# Nanobody variants against a Malassezia glutaredoxin-like protein

The target is a glutaredoxin-like protein from Malassezia.

Target sequence: MARALSSCAQKPHLTLFTGTHCSLCDDMKEVLDTVRLTTPFTLALYNIRDDSAPNVKHWRRKYQYDIPVLHVRWGAARSEDDYGTELVRHRAEAGALAEALLRSRPSESQPSRV

Starting nanobody, numbered sequentially along its chain: QVQLQESGGGLVQPGGSLRLSCAASGFTDSNYIMSWVRQAPGEGREWVSSIAVRSGDHYYDDSVKGRFTIARDNVKNTLYLLMDSLKSDDTAVYYCTTMRWFRSSYKSEPVWGQGTQVTVSS

All structures and binding outcomes here are computed predictions, with no affinity measurements behind them.

## Tyr59Val

Tyr59, in the binder's CDR2, hydrogen-bonds to target Glu99 and Arg103 and lies against both, as well as Leu102 and Glu108. With valine in its place, predicted affinity decreases, and the starting sequence remains the working design. The candidate has no reliable modelled placement on the target. Valine is short and lacks a hydroxyl, so it probably cannot reproduce the tyrosine's contacts.

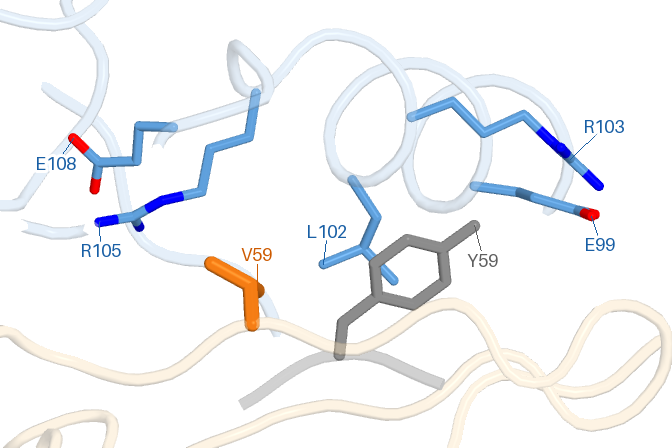
Tyr59Val, with the old side chain in gray, the new one in orange, and target Glu99, Leu102, Arg103, Arg105 and Glu108 in blue. Only one of the repeated predictions is pictured each time, with dashes for its possible hydrogen bonds; the text counts only contacts that most of the models share.

## Asp57Ser

Binder Asp57, also in CDR2, forms a salt bridge with target Arg103 but sits near the negative charge of target Glu99. Serine leaves predicted affinity essentially unchanged and is not kept. It only grazes those two residues, so the lost attraction and the relieved repulsion may roughly cancel.

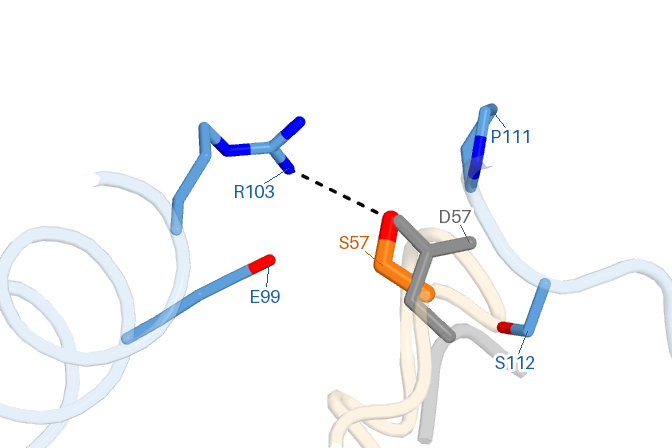
Asp57Ser beside target Glu99, Arg103, Pro111 and Ser112.

## Tyr59Leu

Leucine replaces binder Tyr59, which spans target Glu99, Leu102, Arg103 and Glu108. The predicted effect is negative, and the tyrosine stays. No dependable binding geometry emerges. Leucine reaches further than valine, but both lack the ring and hydroxyl, suggesting that hydrophobicity alone is insufficient on this largely charged patch.

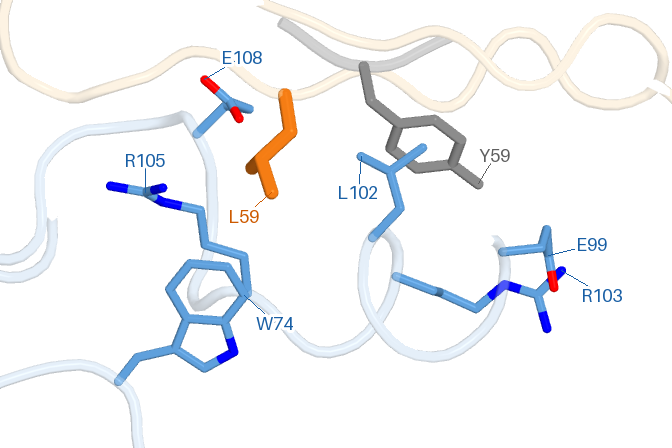
Tyr59Leu among target Trp74, Glu99, Leu102, Arg103, Arg105 and Glu108.

## Asp57Leu, Ser104Lys and Glu109Asn

This candidate changes binder Asp57, the partner of target Arg103, along with CDR3 residues Ser104 and Glu109, which lightly contact target Glu93 and Thr34, respectively. Predicted affinity decreases sharply, and none of the mutations is retained. The complex is too uncertain to interpret. Leucine may be poorly suited to a site between two charged residues, but its effect cannot be separated from the others.

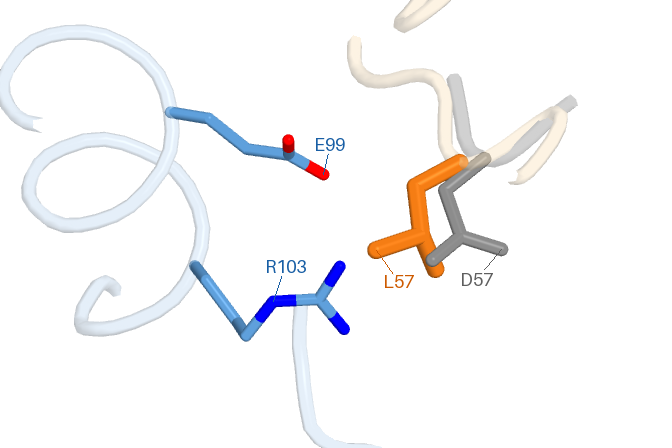
Asp57Leu near target Glu99 and Arg103, with the candidate superposed on the working design's pose.

## Ser55Asp, Ser104Ala and Ser108Gly

Three binder serines at the edge of the interface change together: CDR2 Ser55 near target Glu99, CDR3 Ser104 near target Glu93, and CDR3 Ser108 near target Thr34 and Ala94. The set has a negative predicted effect and is dropped. Its binding mode is unresolved. Asp55 could repel target Glu99, and glycine could loosen CDR3, though neither mutation is tested alone.

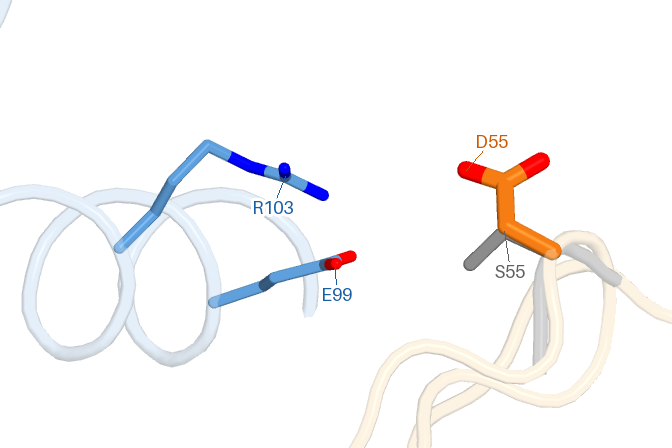
Ser55Asp near target Glu99 and Arg103, overlaid on the working design's pose.

## Ser50Asn, Asp57Ser and Ser104Arg

In the binder's CDR2, Ser50 skims target Leu102 and Asp57 pairs with target Arg103, while CDR3 Ser104 brushes target Glu93. Mutating all three produces a large decrease in predicted affinity, so the working design stands. The candidate cannot be placed with confidence. Because Asp57Ser alone is neutral, the cost probably comes from one or both larger side chains, or from the combination.

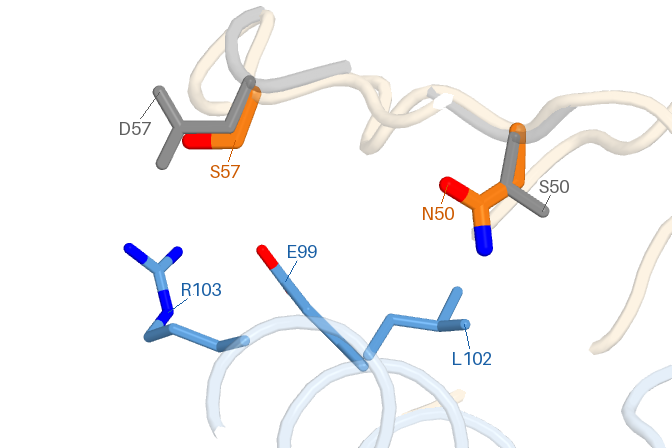
Asp57Ser and Ser50Asn with target Glu99, Leu102 and Arg103, overlaid on the working design's pose.

## Asp29Ser, His58Thr and Phe102Ser

Binder Asp29 in CDR1 makes no persistent target contact. His58 in CDR2 and Phe102 in CDR3 just reach target Glu108 and Glu93, respectively. Predicted affinity increases, and this candidate becomes the working design. Neither Ser29 nor Thr58 engages the target consistently, and Ser102 remains marginal at target Glu93. These contacts do not explain the gain, and no single mutation can be credited.

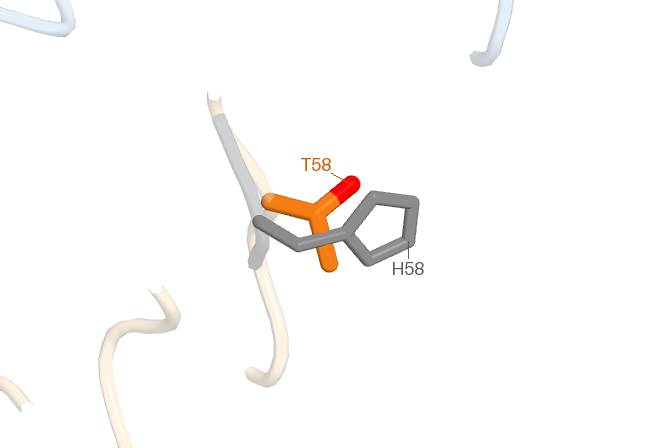
His58Thr, with no target residue near enough to draw.

## Ser102Asn

The newly introduced binder Ser102, in faint contact with target Glu93, becomes asparagine. The predicted effect is positive, and the mutation is carried forward. Asn102 has no stable partner on the target, but the nanobody shifts: its Lys107 gains a salt bridge with target Glu30, while its Met99 leaves target Val35. The benefit is therefore probably indirect, perhaps arising from the conformation of CDR3.

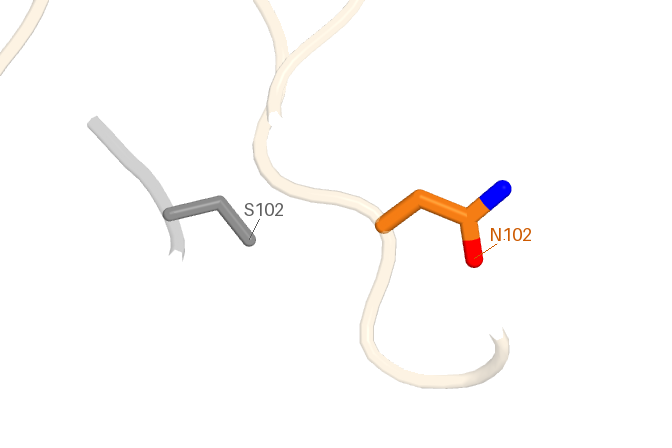
Ser102Asn, with the previous binder superposed on the new pose and no target residue in drawing range.

## Ala52His, Thr97Tyr and Pro110Gln

In the working design, CDR2 Ala52 rests against target Glu99, and CDR3 Thr97 and Pro110 rest against target Thr38 and Leu37, respectively. Predicted affinity decreases with the three mutations, which are discarded. The nanobody adopts a different pose, with His52 grazing target Leu102, Tyr97 covering target Leu37 and Thr38, and Gln110 meeting target Thr34. Larger side chains may not fit the original close approach to the target helices, although their individual effects are unknown.

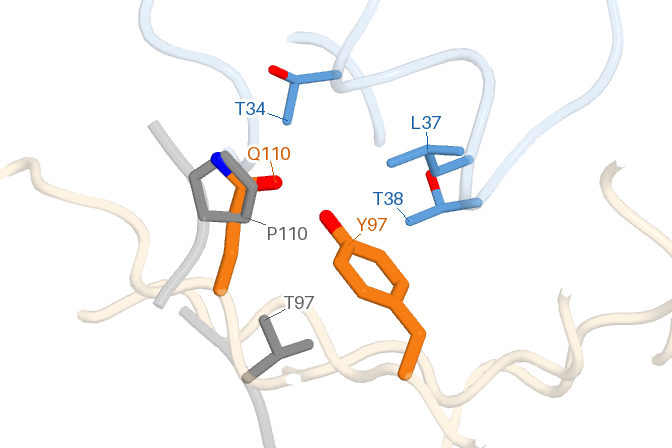
Pro110Gln and Thr97Tyr beside target Thr34, Leu37 and Thr38.

## Ser108Tyr

Binder Ser108 in CDR3 now hydrogen-bonds to target Glu93. Replacing it with tyrosine has a strongly negative predicted effect, and serine is retained. The ring lies against target Glu93 and Ala94, but the hydrogen bond disappears, the pose moves, and binder Met99 loses contact with target Gly95. The added bulk plausibly displaces the loop from this part of the target.

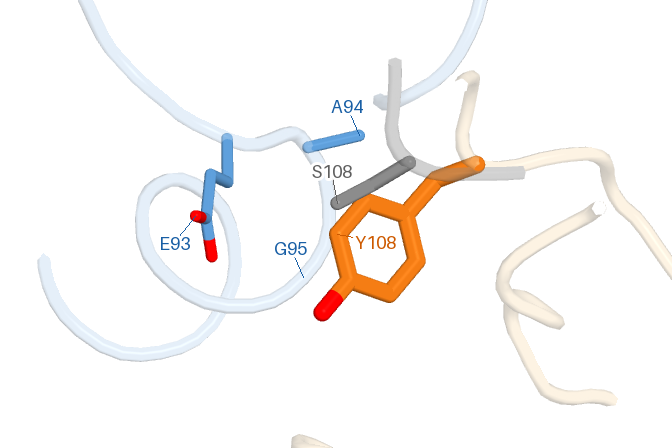
Ser108Tyr with target Glu93, Ala94 and Gly95.

## Glu109Ile

Isoleucine replaces binder Glu109, a CDR3 residue in glancing contact with target Thr34. Predicted affinity decreases, so the glutamate stays. Ile109 finds no lasting contact, although binder Trp101 gains one with target Glu93. The contacts offer no clear reason for the loss.

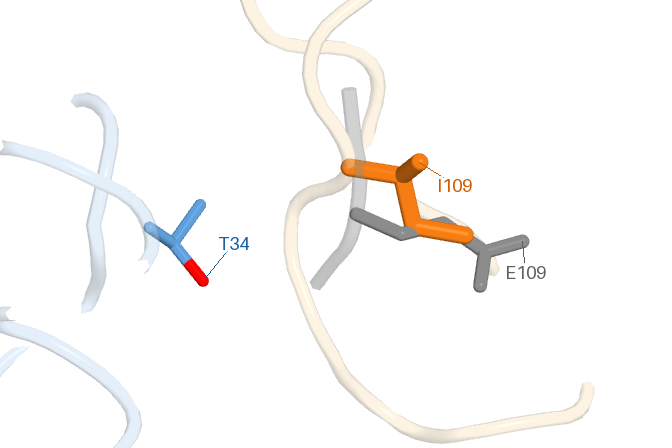
Glu109Ile near target Thr34.

## Trp101Thr

Binder Trp101 in CDR3 covers target Gly95 and Ala96 in the starting complex, but has no consistent contact in the working design. With threonine here, predicted affinity increases, and the mutation joins the working design.

Thr101 settles against target Gly95 and Ala96 as the pose adjusts. Binder Met99, Arg103 and Pro110 gain contacts with target Ala94, Glu93 and Thr38, respectively. In exchange, binder Ile33 leaves target Ala98, and Met99 leaves target Thr34 and Thr38. Glycine and alanine leave the helix backbone exposed, and a compact side chain probably lets CDR3 approach it more closely.

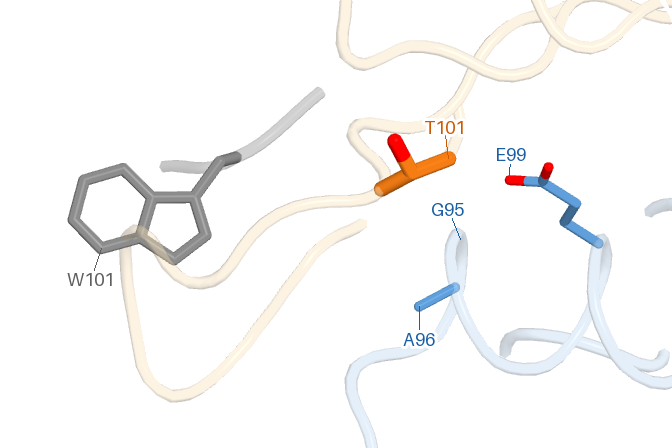
Trp101Thr with target Gly95, Ala96 and Glu99, the previous binder superposed on the new pose.

## Thr101Tyr

This candidate exchanges binder Thr101, seated on target Gly95 and Ala96, for tyrosine. The predicted effect is negative, and threonine is kept. Tyr101 holds no steady contact, and much of the preceding rearrangement reverses. Binder Ile33 regains target Ala98 and Met99 regains target Thr34 and Thr38, while binder Arg103 and Pro110 lose their packing against target Glu93 and Thr38. The similar behavior of tyrosine and tryptophan supports a preference for a small residue here.

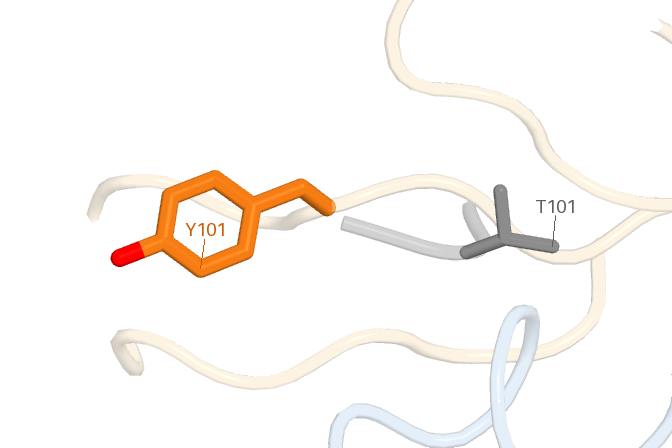
Thr101Tyr, with the previous binder superposed on the new pose and no target residue close enough to show.

## Tyr59Asn, Arg100Leu and Asn102Thr

Binder Tyr59 now lies against target Leu102 and Arg103. In CDR3, Arg100 shares a backbone-to-backbone hydrogen bond with target Gly95, and Asn102 brushes target Glu93. Predicted affinity decreases steeply when all three change, and the candidate is set aside. It yields no trustworthy pose. Loss of the tyrosine is a likely contributor, given the valine and leucine results, but the CDR3 mutations may add to the cost.

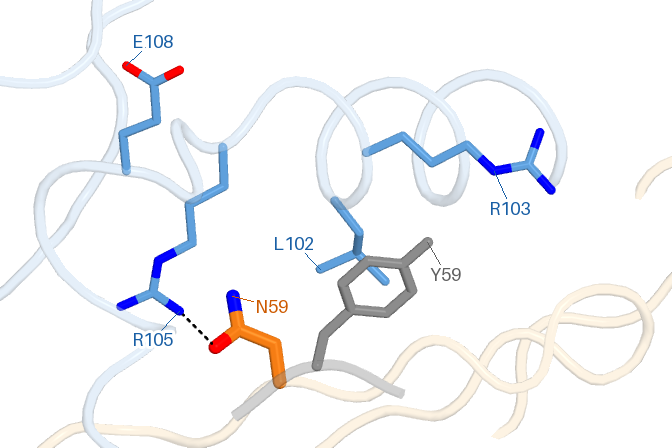
Tyr59Asn with target Leu102, Arg103, Arg105 and Glu108.

## Thr58Asn, Tyr59Ile and Lys107Arg

Binder Thr58 skirts target Glu108 and Gln110 through Ser112, Tyr59 contacts target Leu102 and Arg103, and Lys107 now only just reaches target Glu30. The combined predicted effect is strongly negative, leaving the working design as it is.

In a shifted pose, Asn58 makes a backbone hydrogen bond with target Arg105 and touches Pro111, Ile59 meets target Trp74 and Leu102, and Arg107 has no regular partner. Binder Ser35 and Ser50 gain hydrogen bonds to the backbone of target Thr38. However, binder Trp47 and Ala52 lose target Leu102 and Glu99, and the salt bridge from binder Asp62 to target Arg105 breaks. The new contacts apparently fail to compensate, and tyrosine removal is again a plausible, though not isolated, cause.

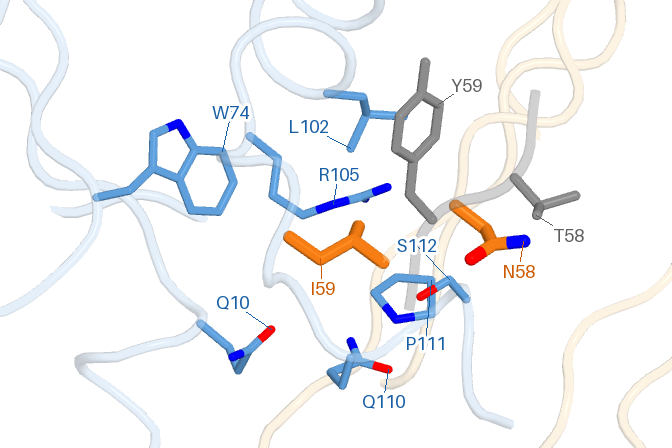
Tyr59Ile and Thr58Asn among target residues including Trp74, Leu102, Arg105 and Pro111.

## Ser105Gln

Binder Ser105 in CDR3 makes slight contact with target Glu93. The predicted effect of glutamine is neutral, and it is not adopted. The longer side chain forms no persistent contact, suggesting that this position contributes little to the interface.

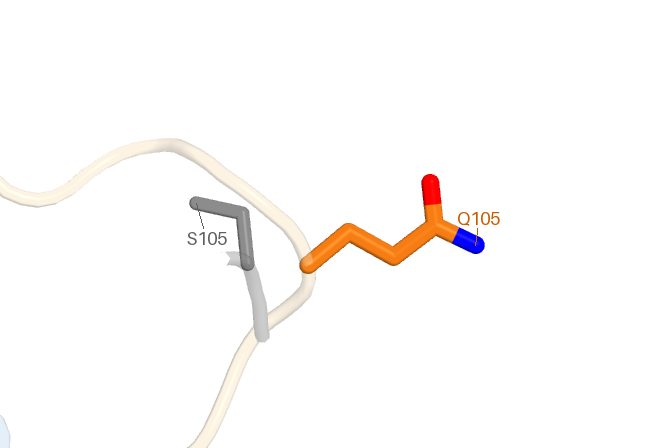
Ser105Gln, with no target residue within drawing distance.

## Ile33Leu

Binder Ile33 in CDR1 sits against target Gly95 and Glu99. Predicted affinity is about the same with leucine, so isoleucine remains. Leu33 contacts target Ala98, Glu99 and Leu102, further along the helix, while binder Arg103 loses its packing against target Glu93. The two isomers appear to offer contacts of comparable value.

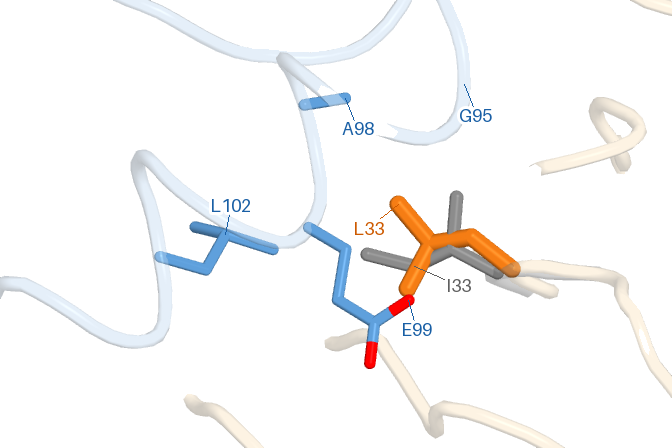
Ile33Leu beside target Gly95, Ala98, Glu99 and Leu102.

## The resulting design

The best design is the Trp101Thr candidate, which differs from the start by Asp29Ser, His58Thr, Trp101Thr and Phe102Asn, the last by way of serine. Its predicted affinity is far higher than the starting nanobody's, and its interface is modelled with confidence.

Final sequence: QVQLQESGGGLVQPGGSLRLSCAASGFTSSNYIMSWVRQAPGEGREWVSSIAVRSGDTYYDDSVKGRFTIARDNVKNTLYLLMDSLKSDDTAVYYCTTMRTNRSSYKSEPVWGQGTQVTVSS

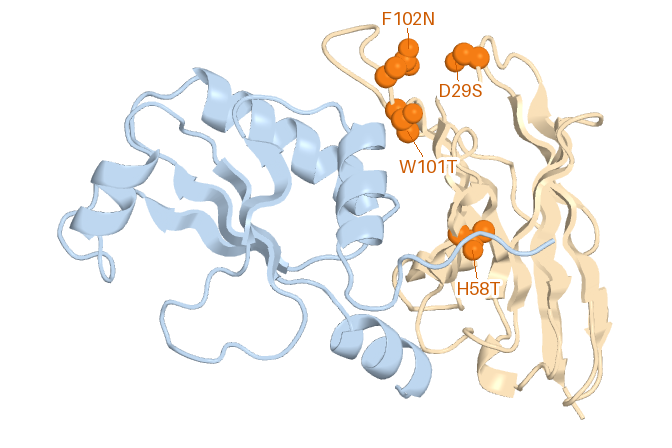
The whole final complex, with the target in pale blue, the binder in pale orange and side chains that differ from the start as orange spheres.

## What the predictions favor

The predictions favor a largely hydrophobic binder surface across two target helices and the adjoining loop. Framework Trp47 covers target Thr38, Pro40 and Leu102, while binder Thr97, Pro110 and Trp112 gather around target Leu37 and Thr38. Binder Ile33 and Ala52 meet target Glu99, with leucine tolerated at position 33. Tyrosine is preferred at binder position 59, against target Leu102 and Arg103: every candidate that replaces it has lower predicted affinity.

At target Ala94 through Ala96, the models favor a closely fitting CDR3, with Met99 providing nonpolar contact, Arg100 a backbone hydrogen bond and position 101 a compact threonine. Complementary charges surround this core, pairing binder Asp62 with target Arg105, binder Lys65 with target Glu108, and binder Arg103 with target Glu93. Asparagine is favored over serine at binder position 102 despite little direct contact.

The predictions argue against large aromatic residues at binder positions 101 and 108, isoleucine at 109, and simultaneous enlargement of positions 52, 97 and 110.